User: The target is a putative pterin-4-alpha-carbinolamine dehydratase from unclassified Cyanobacteriota, possibly just one domain of it: MADPSTPTAPMTPMTPMSREAVASALEALPDWQLDTSQGADALTRTTTFATFLTAIAFVNALAHAAERQDHHPDIAIRYHRVTLRYWTHRAKGVTALDFKGAQEAEGLIDAFQKRGLQPPE

The starting binder is a nanobody: QVQLVETGGGLVQAGGSLRLSCAASGNIDAIATEGWFRQAPGKQRELVAAIFVLGVIKYADSVKGRFTISRDNTKGSVYLQMNSLKPEDTAVYYCAADEGGSTSDNFAYWGRGTQVTVSS

This is the structural model for those sequences.
Amino acid sequence: MADPSTPTAPMTPMTPMSREAVASALEALPDWQLDTSQGADALTRTTTFATFLTAIAFVNALAHAAERQDHHPDIAIRYHRVTLRYWTHRAKGVTALDFKGAQEAEGLIDAFQKRGLQPPE
Amino acid sequence: QVQLVETGGGLVQAGGSLRLSCAASGNIDAIATEGWFRQAPGKQRELVAAIFVLGVIKYADSVKGRFTISRDNTKGSVYLQMNSLKPEDTAVYYCAADEGGSTSDNFAYWGRGTQVTVSS
């Protein structure tokens, strides 16, 4: 009756993008790179902000976006330098969700570097 | 989990135009690549055009400058505008989508295909 090789929804992992597909999609995000060095492939971006407080304000805004998306990057903060890594755990690599997250993050980077936006309170 | 439905095929004279549409439904948020393939009688299926997540586009050399792929993200629809059609463009055209964005023709999801016939 049921296909014996088809898993149910909770057991179906996401398929990660091939590295060739990631390279093609990254043409839309020229300041982002594919990081293959950490076991699972990830999209990575490192940038700096004018001050430590601006970097923190950016991170707070990004956290709100990640909560709306229900998809969260790894975030490393070293003074006013911030490194982002997007990857999908259940895919053990990069998926379309990571690109959508990176696109929103890039918009926030631009806003906090060019306009001096503060986090909402 | 993803269903694809093509429309817009038909018979057209050489030099003419057609627009193919592909409506996607289901769990489309995970799709990294959408595209159009074609298969002429007696030939292997070939990629015509692909659109990647965030809108990066790739074309087969044989259709560059004549065909345009686009996507309406609000409707989840993908289109293929085919201009300056030639008899060698005659084929069944398939809409396809894949979570992994493979470069092979082994995409995970396929429509049923729509016939395009270009008369001389």
């Amino acid at each position: 009756m049921a296909d014996p090789s088809t898993p149910t929804a909770p057991m179906t992992p996401m398929t990660p993008m091939s590295r060739e597909a990631v390279a093609s999609a990254l043409e839309a995000l020229p300041d982002w790179q594919l990081d293959t060095s950490q076991g699972a492939d990830a999209l990575t971006r490192t940038t700096t902000f004018a001050t430590f407080l601006t970097a923190i304000a950016f991170v707070n805004a990004l956290a709100h976006a990640a909560e709306r998306q229900d998809h969260h990057p790894d975030i490393a903060i070293r003074y006013h330098r911030v490194t982002l890594r997007y990857w999908t755990h259940r895919a053990k690599g990069v998926t379309a969700l990571d690109f959508k997250g990176a696109q929103e993050a890039e918009g926030l980077i631009d806003a906090f570097q060019k306009r001096g936006l503060q986090p909402p309170e | 989990q993803v269903q694809l439905v093509e429309t817009g095929g038909g018979l057209v004279q050489a030099g003419g135009s057609l627009r193919l549409s592909c409506a996607a439904s289901g769990n489309i948020d995970a799709i990294a690549t959408e595209g159009w393939f074609r298969q002429a009688p007696g030939k292997q299926r070939e990629l015509v055009a692909a659109i990647f997540v965030l809108g990066v586009i790739k074309y087969a050399d044989s259709v560059k400058g004549r065909f345009t792929i686009s996507r309406d993200n609000t409707k989840g629809s993908v289109y293929l505008q085919m201009n300056s059609l030639k008899p060698e463009d005659t084929a069944v055209y398939y809409c396809a989508a894949d979570e992994g964005g493979s470069t092979s023709d082994n995409f995970a999801y396929w429509g049923r295909g729509t016939q395009v016939t270009v008369s001389s």

Where do they meet?

Expert: The site combines two largely helical stretches of the target, Ala21 to Ala28 and Ala96 to Gln103, with the loop around Met17. The binder's CDR2 lies against the helices, while CDR1 and CDR3 reach the loop. Numbering is sequential along each chain, with no antibody scheme. Every structure and every effect on binding here is a computational prediction, and none is measured.

User: Each mutation goes into the running best, initially the starting binder. Where does the variant with valine in place of Leu54 land relative to it?

Expert: Below it, by prediction. Leu54, in CDR2, packs against the target's Ala28, Leu29, Phe99 and Gln103, bridging both helical stretches. With valine, no reliable bound arrangement emerges. The shorter side chain probably cannot span that hydrophobic patch.

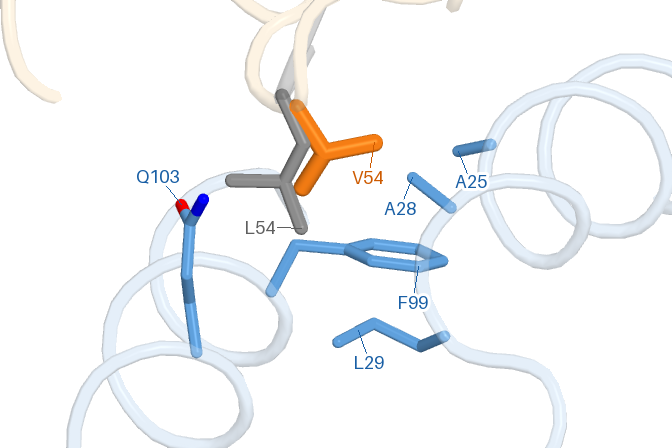
Valine in place of Leu54 near the target's Ala28, Leu29, Phe99 and Gln103, with the old side chain gray, the new one orange and target residues blue. The close-ups each come from a single predicted structure, whose polar contacts are dashed; the text counts only contacts that most of the models share.

User: If the binder carried phenylalanine in place of Ala32, would its predicted binding get stronger?

Expert: No, it is expected to weaken. Ala32, in CDR1, rests against the target's Met17, and the variant has no dependable pose. A space that suits a methyl group may be too tight for a ring.

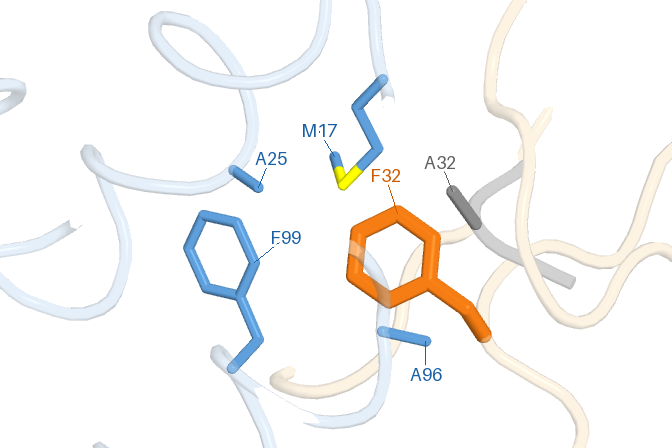
Phenylalanine in place of Ala32, with the target's Met17, Ala25, Ala96 and Phe99.

User: Does aspartate in place of Glu99 strengthen the binder's modelled hold?

Expert: Yes, it strengthens predicted binding, and this variant becomes the running best. Glu99, in CDR3, only grazes the target's Thr15 and Met17. Aspartate does the same and also brushes Pro13, while the binder's Gly101 gains a backbone hydrogen bond to the target's Ser18. The shorter acid may help indirectly, by letting CDR3 settle differently.

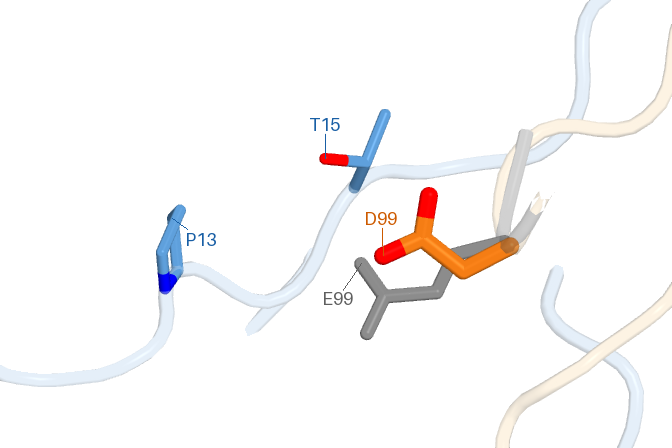
Aspartate in place of Glu99, with the target's Pro13 and Thr15.

User: Where does proline in place of Leu54 land relative to the new running best?

Expert: Far below it in the predictions. Leucine's packing on the target's Ala28, Leu29, Phe99 and Gln103 gives way to an uncertain placement of the binder. Proline lacks leucine's reach, as valine does, and its ring may also distort the CDR2 turn.

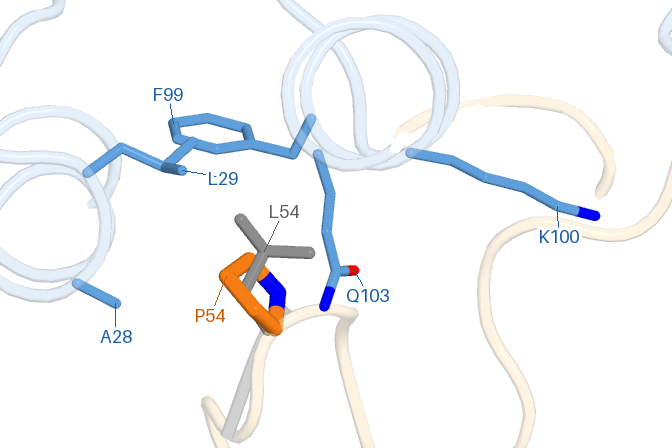
Proline in place of Leu54, with the target's Ala28, Leu29, Phe99, Lys100 and Gln103.

User: With tyrosine in place of Asp29, would the computed binding get stronger?

Expert: No, it is predicted to become far weaker. Asp29, in CDR1, makes a backbone hydrogen bond to the target's Lys100, and the variant cannot be placed with confidence. A backbone bond need not depend on the side chain, so tyrosine's bulk or the loss of negative charge near the lysine may be responsible.

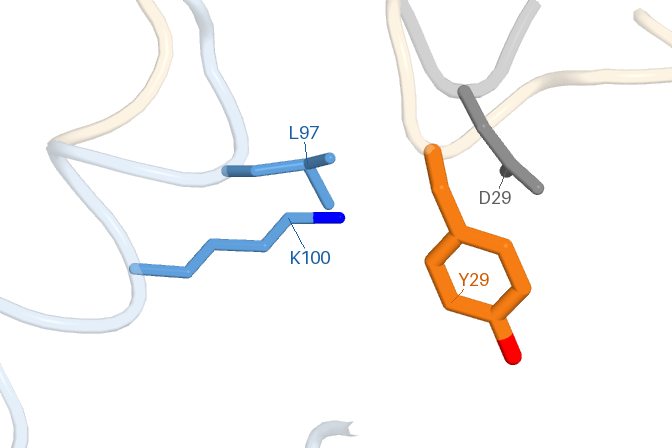
Tyrosine in place of Asp29, with the target's Leu97 and Lys100.

User: Does arginine in place of Asp99 tighten the predicted hold?

Expert: No, modelled binding gets weaker. Arginine still skims the target's Thr15 and Met17 but loses aspartate's light touch on Pro13. Such faint contacts explain little, though aspartate outdoing both glutamate and arginine suggests that a short side chain suits this spot.

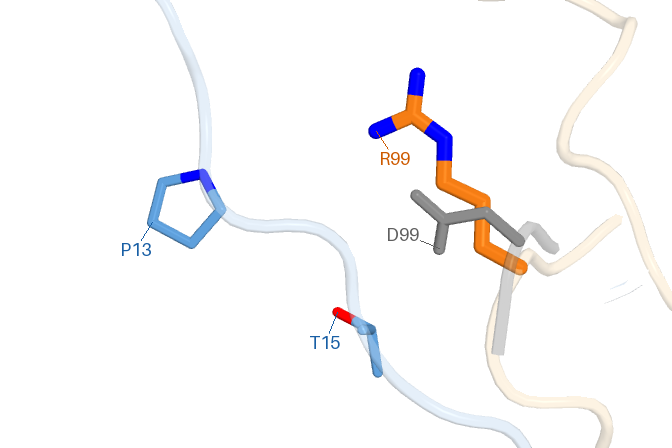
Arginine in place of Asp99, with the target's Pro13 and Thr15.

User: How does leucine in place of Ala30 compare with the running best?

Expert: It is predicted to land above it, and is carried forward along with Asp99. Ala30, in CDR1, hardly reaches the target's Ala96, whereas leucine packs against the target's Met14 and Leu97. Covering those hydrophobic side chains apparently outweighs the loss of the hydrogen bond from the binder's Gly101 to the target's Ser18.

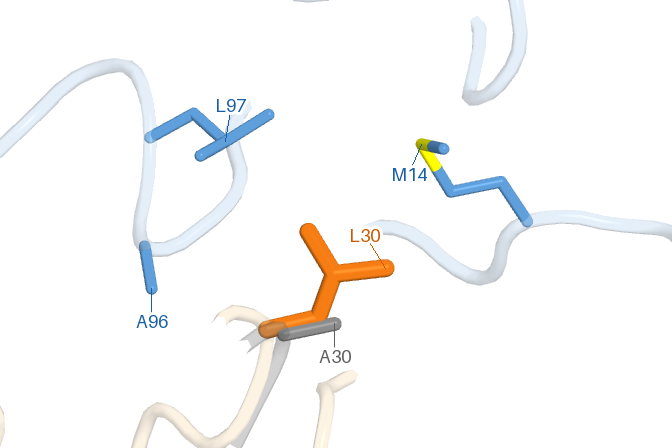
Leucine in place of Ala30, with the target's Met14, Ala96 and Leu97.

User: If the binder had threonine in place of Gly101, would its expected binding improve?

Expert: No, the prediction is that it weakens. In the running best, this CDR3 glycine forms a backbone-to-backbone hydrogen bond with the target's Pro16. Threonine trades that for packing on the target's Thr15. Its branched side chain may restrict a backbone shape that glycine adopts easily.

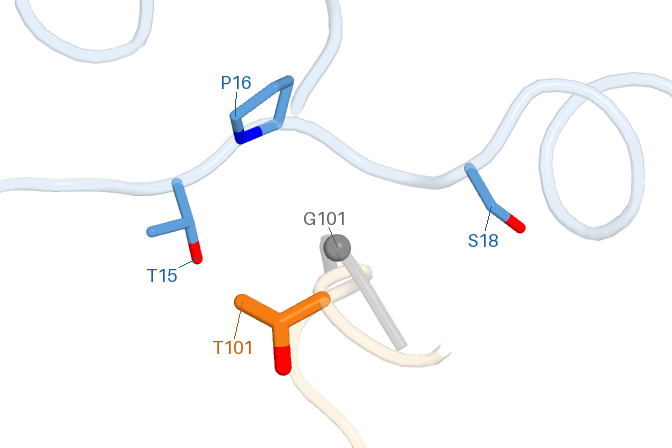
Threonine in place of Gly101, with the target's Thr15, Pro16 and Ser18.

User: Does valine in place of Ala32 strengthen the computed binding?

Expert: No, computed binding gets weaker. Valine keeps alanine's contact with the target's Met17 and adds Ala96, but the binder's Val53 stops packing on the target's Lys100. Even modest extra bulk here seems to disturb the surrounding fit.

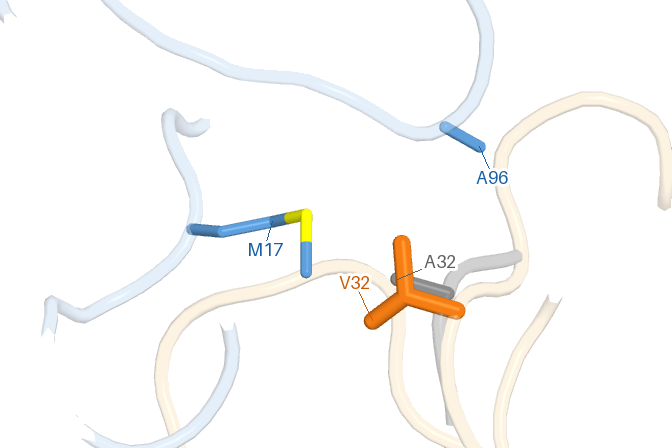
Valine in place of Ala32, with the target's Met17 and Ala96.

User: Where does the variant with tyrosine in place of Gly101 land?

Expert: The predictions put it far below the running best. In place of glycine's backbone bond with the target's Pro16, there is no trustworthy pose at all. Together with threonine, this suggests that side chains here interfere with how CDR3 meets the target's loop.

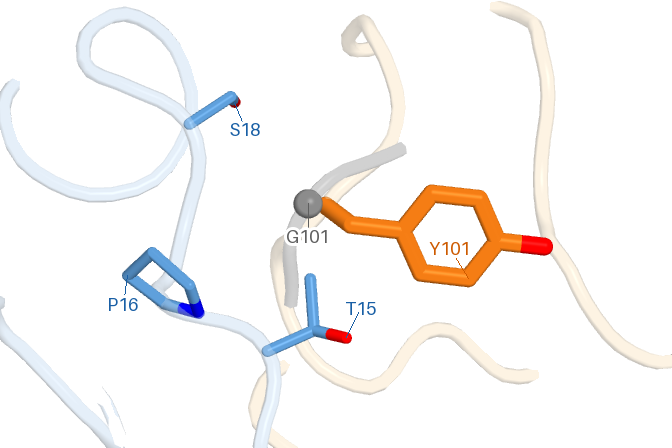
Tyrosine in place of Gly101, with the target's Thr15, Pro16 and Ser18.

User: Would glycine in place of Ser102 make the modelled binding stronger?

Expert: Yes, it is predicted to get stronger, so Gly102 joins Leu30 and Asp99 in the running best. Ser102, in CDR3, only brushes the target's Ser18, and glycine makes no consistent target contact. The contacts do not explain the gain, though extra backbone freedom might help the loop fit.

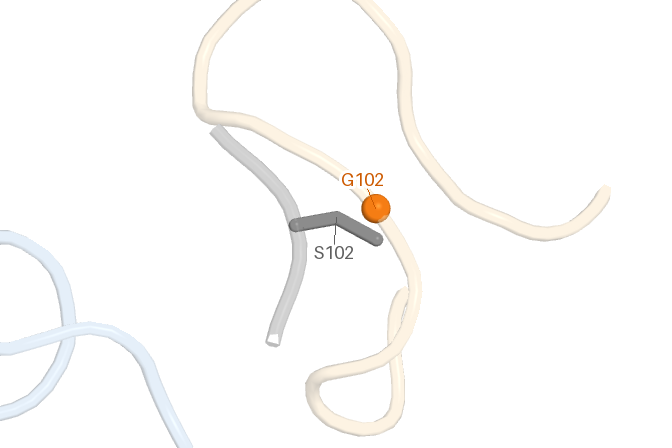
Glycine in place of Ser102, with no target residue close enough to be drawn.

User: Does asparagine in place of Gly100 improve the predicted hold?

Expert: No, predicted binding gets far weaker. In the running best, this CDR3 glycine makes only glancing contact with the target's Thr15, Pro16 and Met17, yet asparagine leaves the binder without a convincing pose. Glycine's small size or flexibility probably matters more than its contacts.

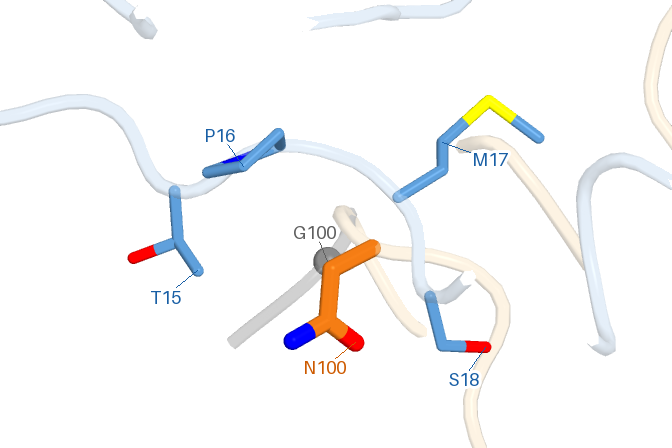
Asparagine in place of Gly100, laid onto the earlier design's pose, with the target's Thr15, Pro16, Met17 and Ser18.

User: Where does leucine in place of Thr33 fall relative to the running best?

Expert: Far below it, as computed. Thr33, in CDR1, scarcely touches the target's Ala21, and the leucine variant has no reliable placement. So slight a contact does not account for that, but leucine may crowd the interface or unsettle the binder's own loops.

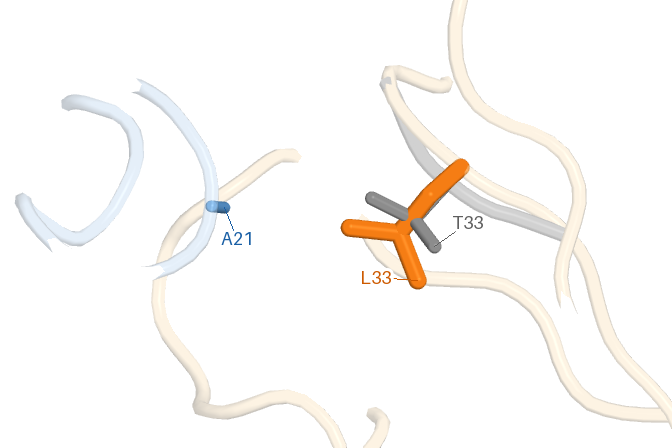
Leucine in place of Thr33, laid onto the earlier design's pose, with the target's Ala21.

User: If the binder carried threonine in place of Val56, would its predicted binding rise?

Expert: No, it is expected to stay about the same, and valine stays. Val56, in CDR2, packs on the target's Ala25, Glu27 and Ala28. The similarly shaped threonine packs on Ser24 and Glu27 and hydrogen-bonds to the backbone of Ser24. That polar bond plausibly offsets the lost packing on the alanines.

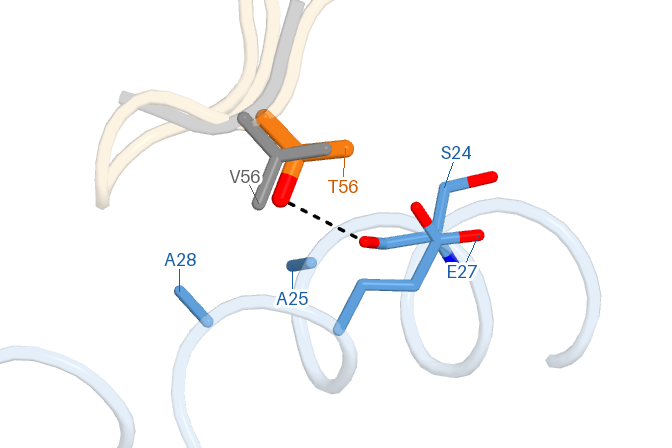
Threonine in place of Val56, with the target's Ser24, Ala25, Glu27 and Ala28.

User: Does leucine in place of Phe52 strengthen the modelled hold?

Expert: No, modelled binding becomes far weaker. Phe52, in CDR2, lies against the target's Ala21, Ser24 and Ala25, while the leucine variant finds no dependable pose. Those small residues leave a fairly flat helix face, which a ring probably covers better than a branched chain.

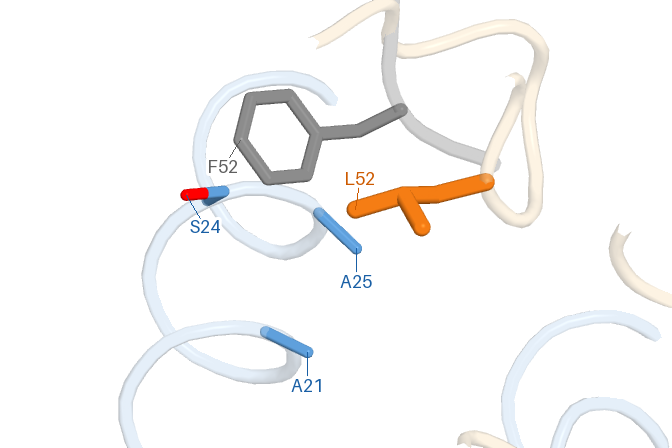
Leucine in place of Phe52, with the target's Ala21, Ser24 and Ala25.

User: Now that Gly102 is present, where does threonine in place of Gly101 land?

Expert: Below the running best again, by prediction. Gly101 now only skims the target's Thr15. Threonine packs against it, but the binder's Phe52 loses its packing on the target's Ala21. With no Pro16 bond to lose this time, a preference for glycine's backbone freedom better explains both threonine trials.

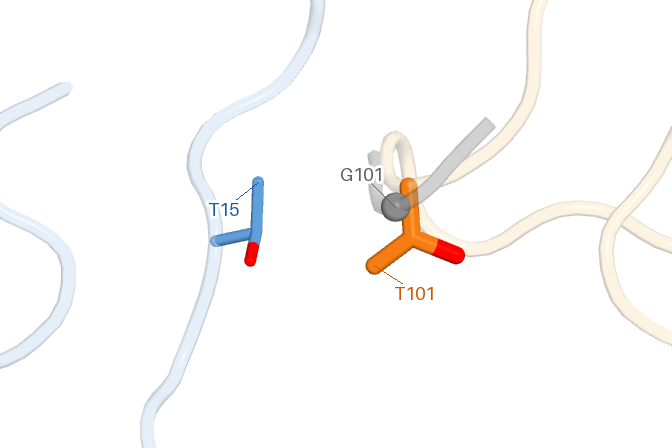
Threonine in place of Gly101, with the target's Thr15.

User: With tyrosine in place of Phe52, would the computed binding get stronger?

Expert: No, computed binding stays about the same, and phenylalanine is kept. Tyrosine covers the same target residues, Ala21, Ser24 and Ala25. Set beside leucine's result, this suggests that the aromatic ring matters and the hydroxyl adds little.

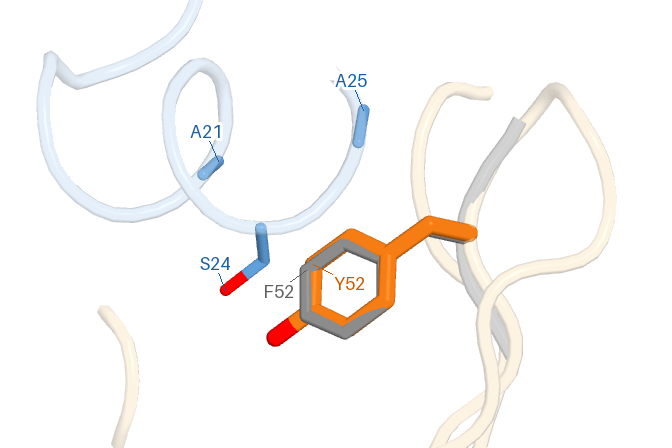
Tyrosine in place of Phe52, with the target's Ala21, Ser24 and Ala25.

User: In this running best, does valine in place of Ala32 strengthen predicted binding?

Expert: No, predicted binding gets far weaker. Valine again adds the target's Ala96 to the Met17 contact, and the binder's Gly100 gains a backbone-to-backbone hydrogen bond with the target's Ser18. These gains do not explain the drop, but crowding would fit every larger residue tried here.

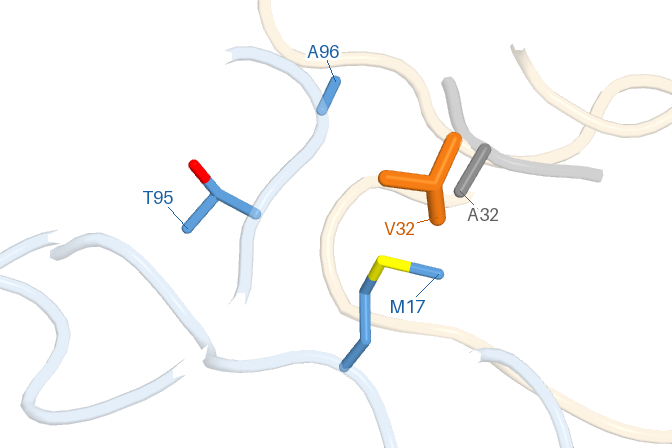
Valine in place of Ala32, with the target's Met17, Thr95 and Ala96.

User: Which design is best overall?

Expert: The one with leucine in place of Ala30, aspartate in place of Glu99 and glycine in place of Ser102. It is predicted to be far better than the starting binder, with moderate confidence in its interface.

Its sequence is: QVQLVETGGGLVQAGGSLRLSCAASGNIDLIATEGWFRQAPGKQRELVAAIFVLGVIKYADSVKGRFTISRDNTKGSVYLQMNSLKPEDTAVYYCAADDGGGTSDNFAYWGRGTQVTVSS

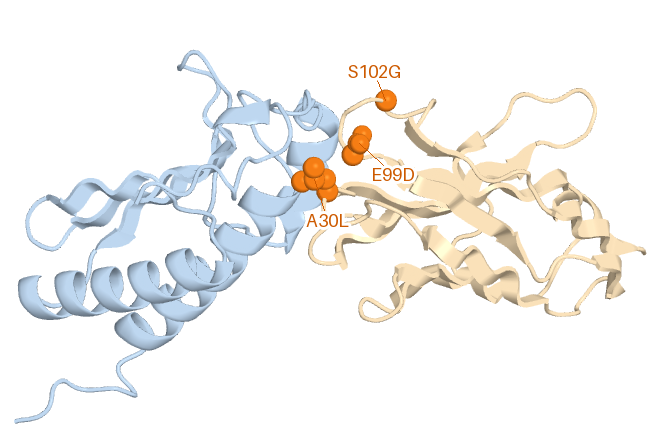
The whole final complex, with the target pale blue, the binder pale orange and side chains that differ from the start as orange spheres.

User: What does this target want from a binder?

Expert: The predictions favor a largely hydrophobic CDR2 against the helices: an aromatic ring at binder position 52, leucine's reach at 54, and valine or threonine at 56. The binder's Val53 packs on the target's Ala96, Phe99 and Lys100, and its Lys58 forms a salt bridge with the target's Glu27, though no trial varies either.

In CDR1, they favor leucine at 30 to cover the target's Met14 and Leu97, a small alanine at 32 against Met17, and keeping Asp29 and Thr33. In CDR3, they favor a short aspartate at 99 and glycines from 100 to 102.

They count against added bulk at binder positions 29, 32 and 33, arginine at 99, side chains at 100 or 101, a shorter residue at 54, and losing the ring at 52. An added contact is not enough, and seems to help only where the surrounding fit can accommodate it.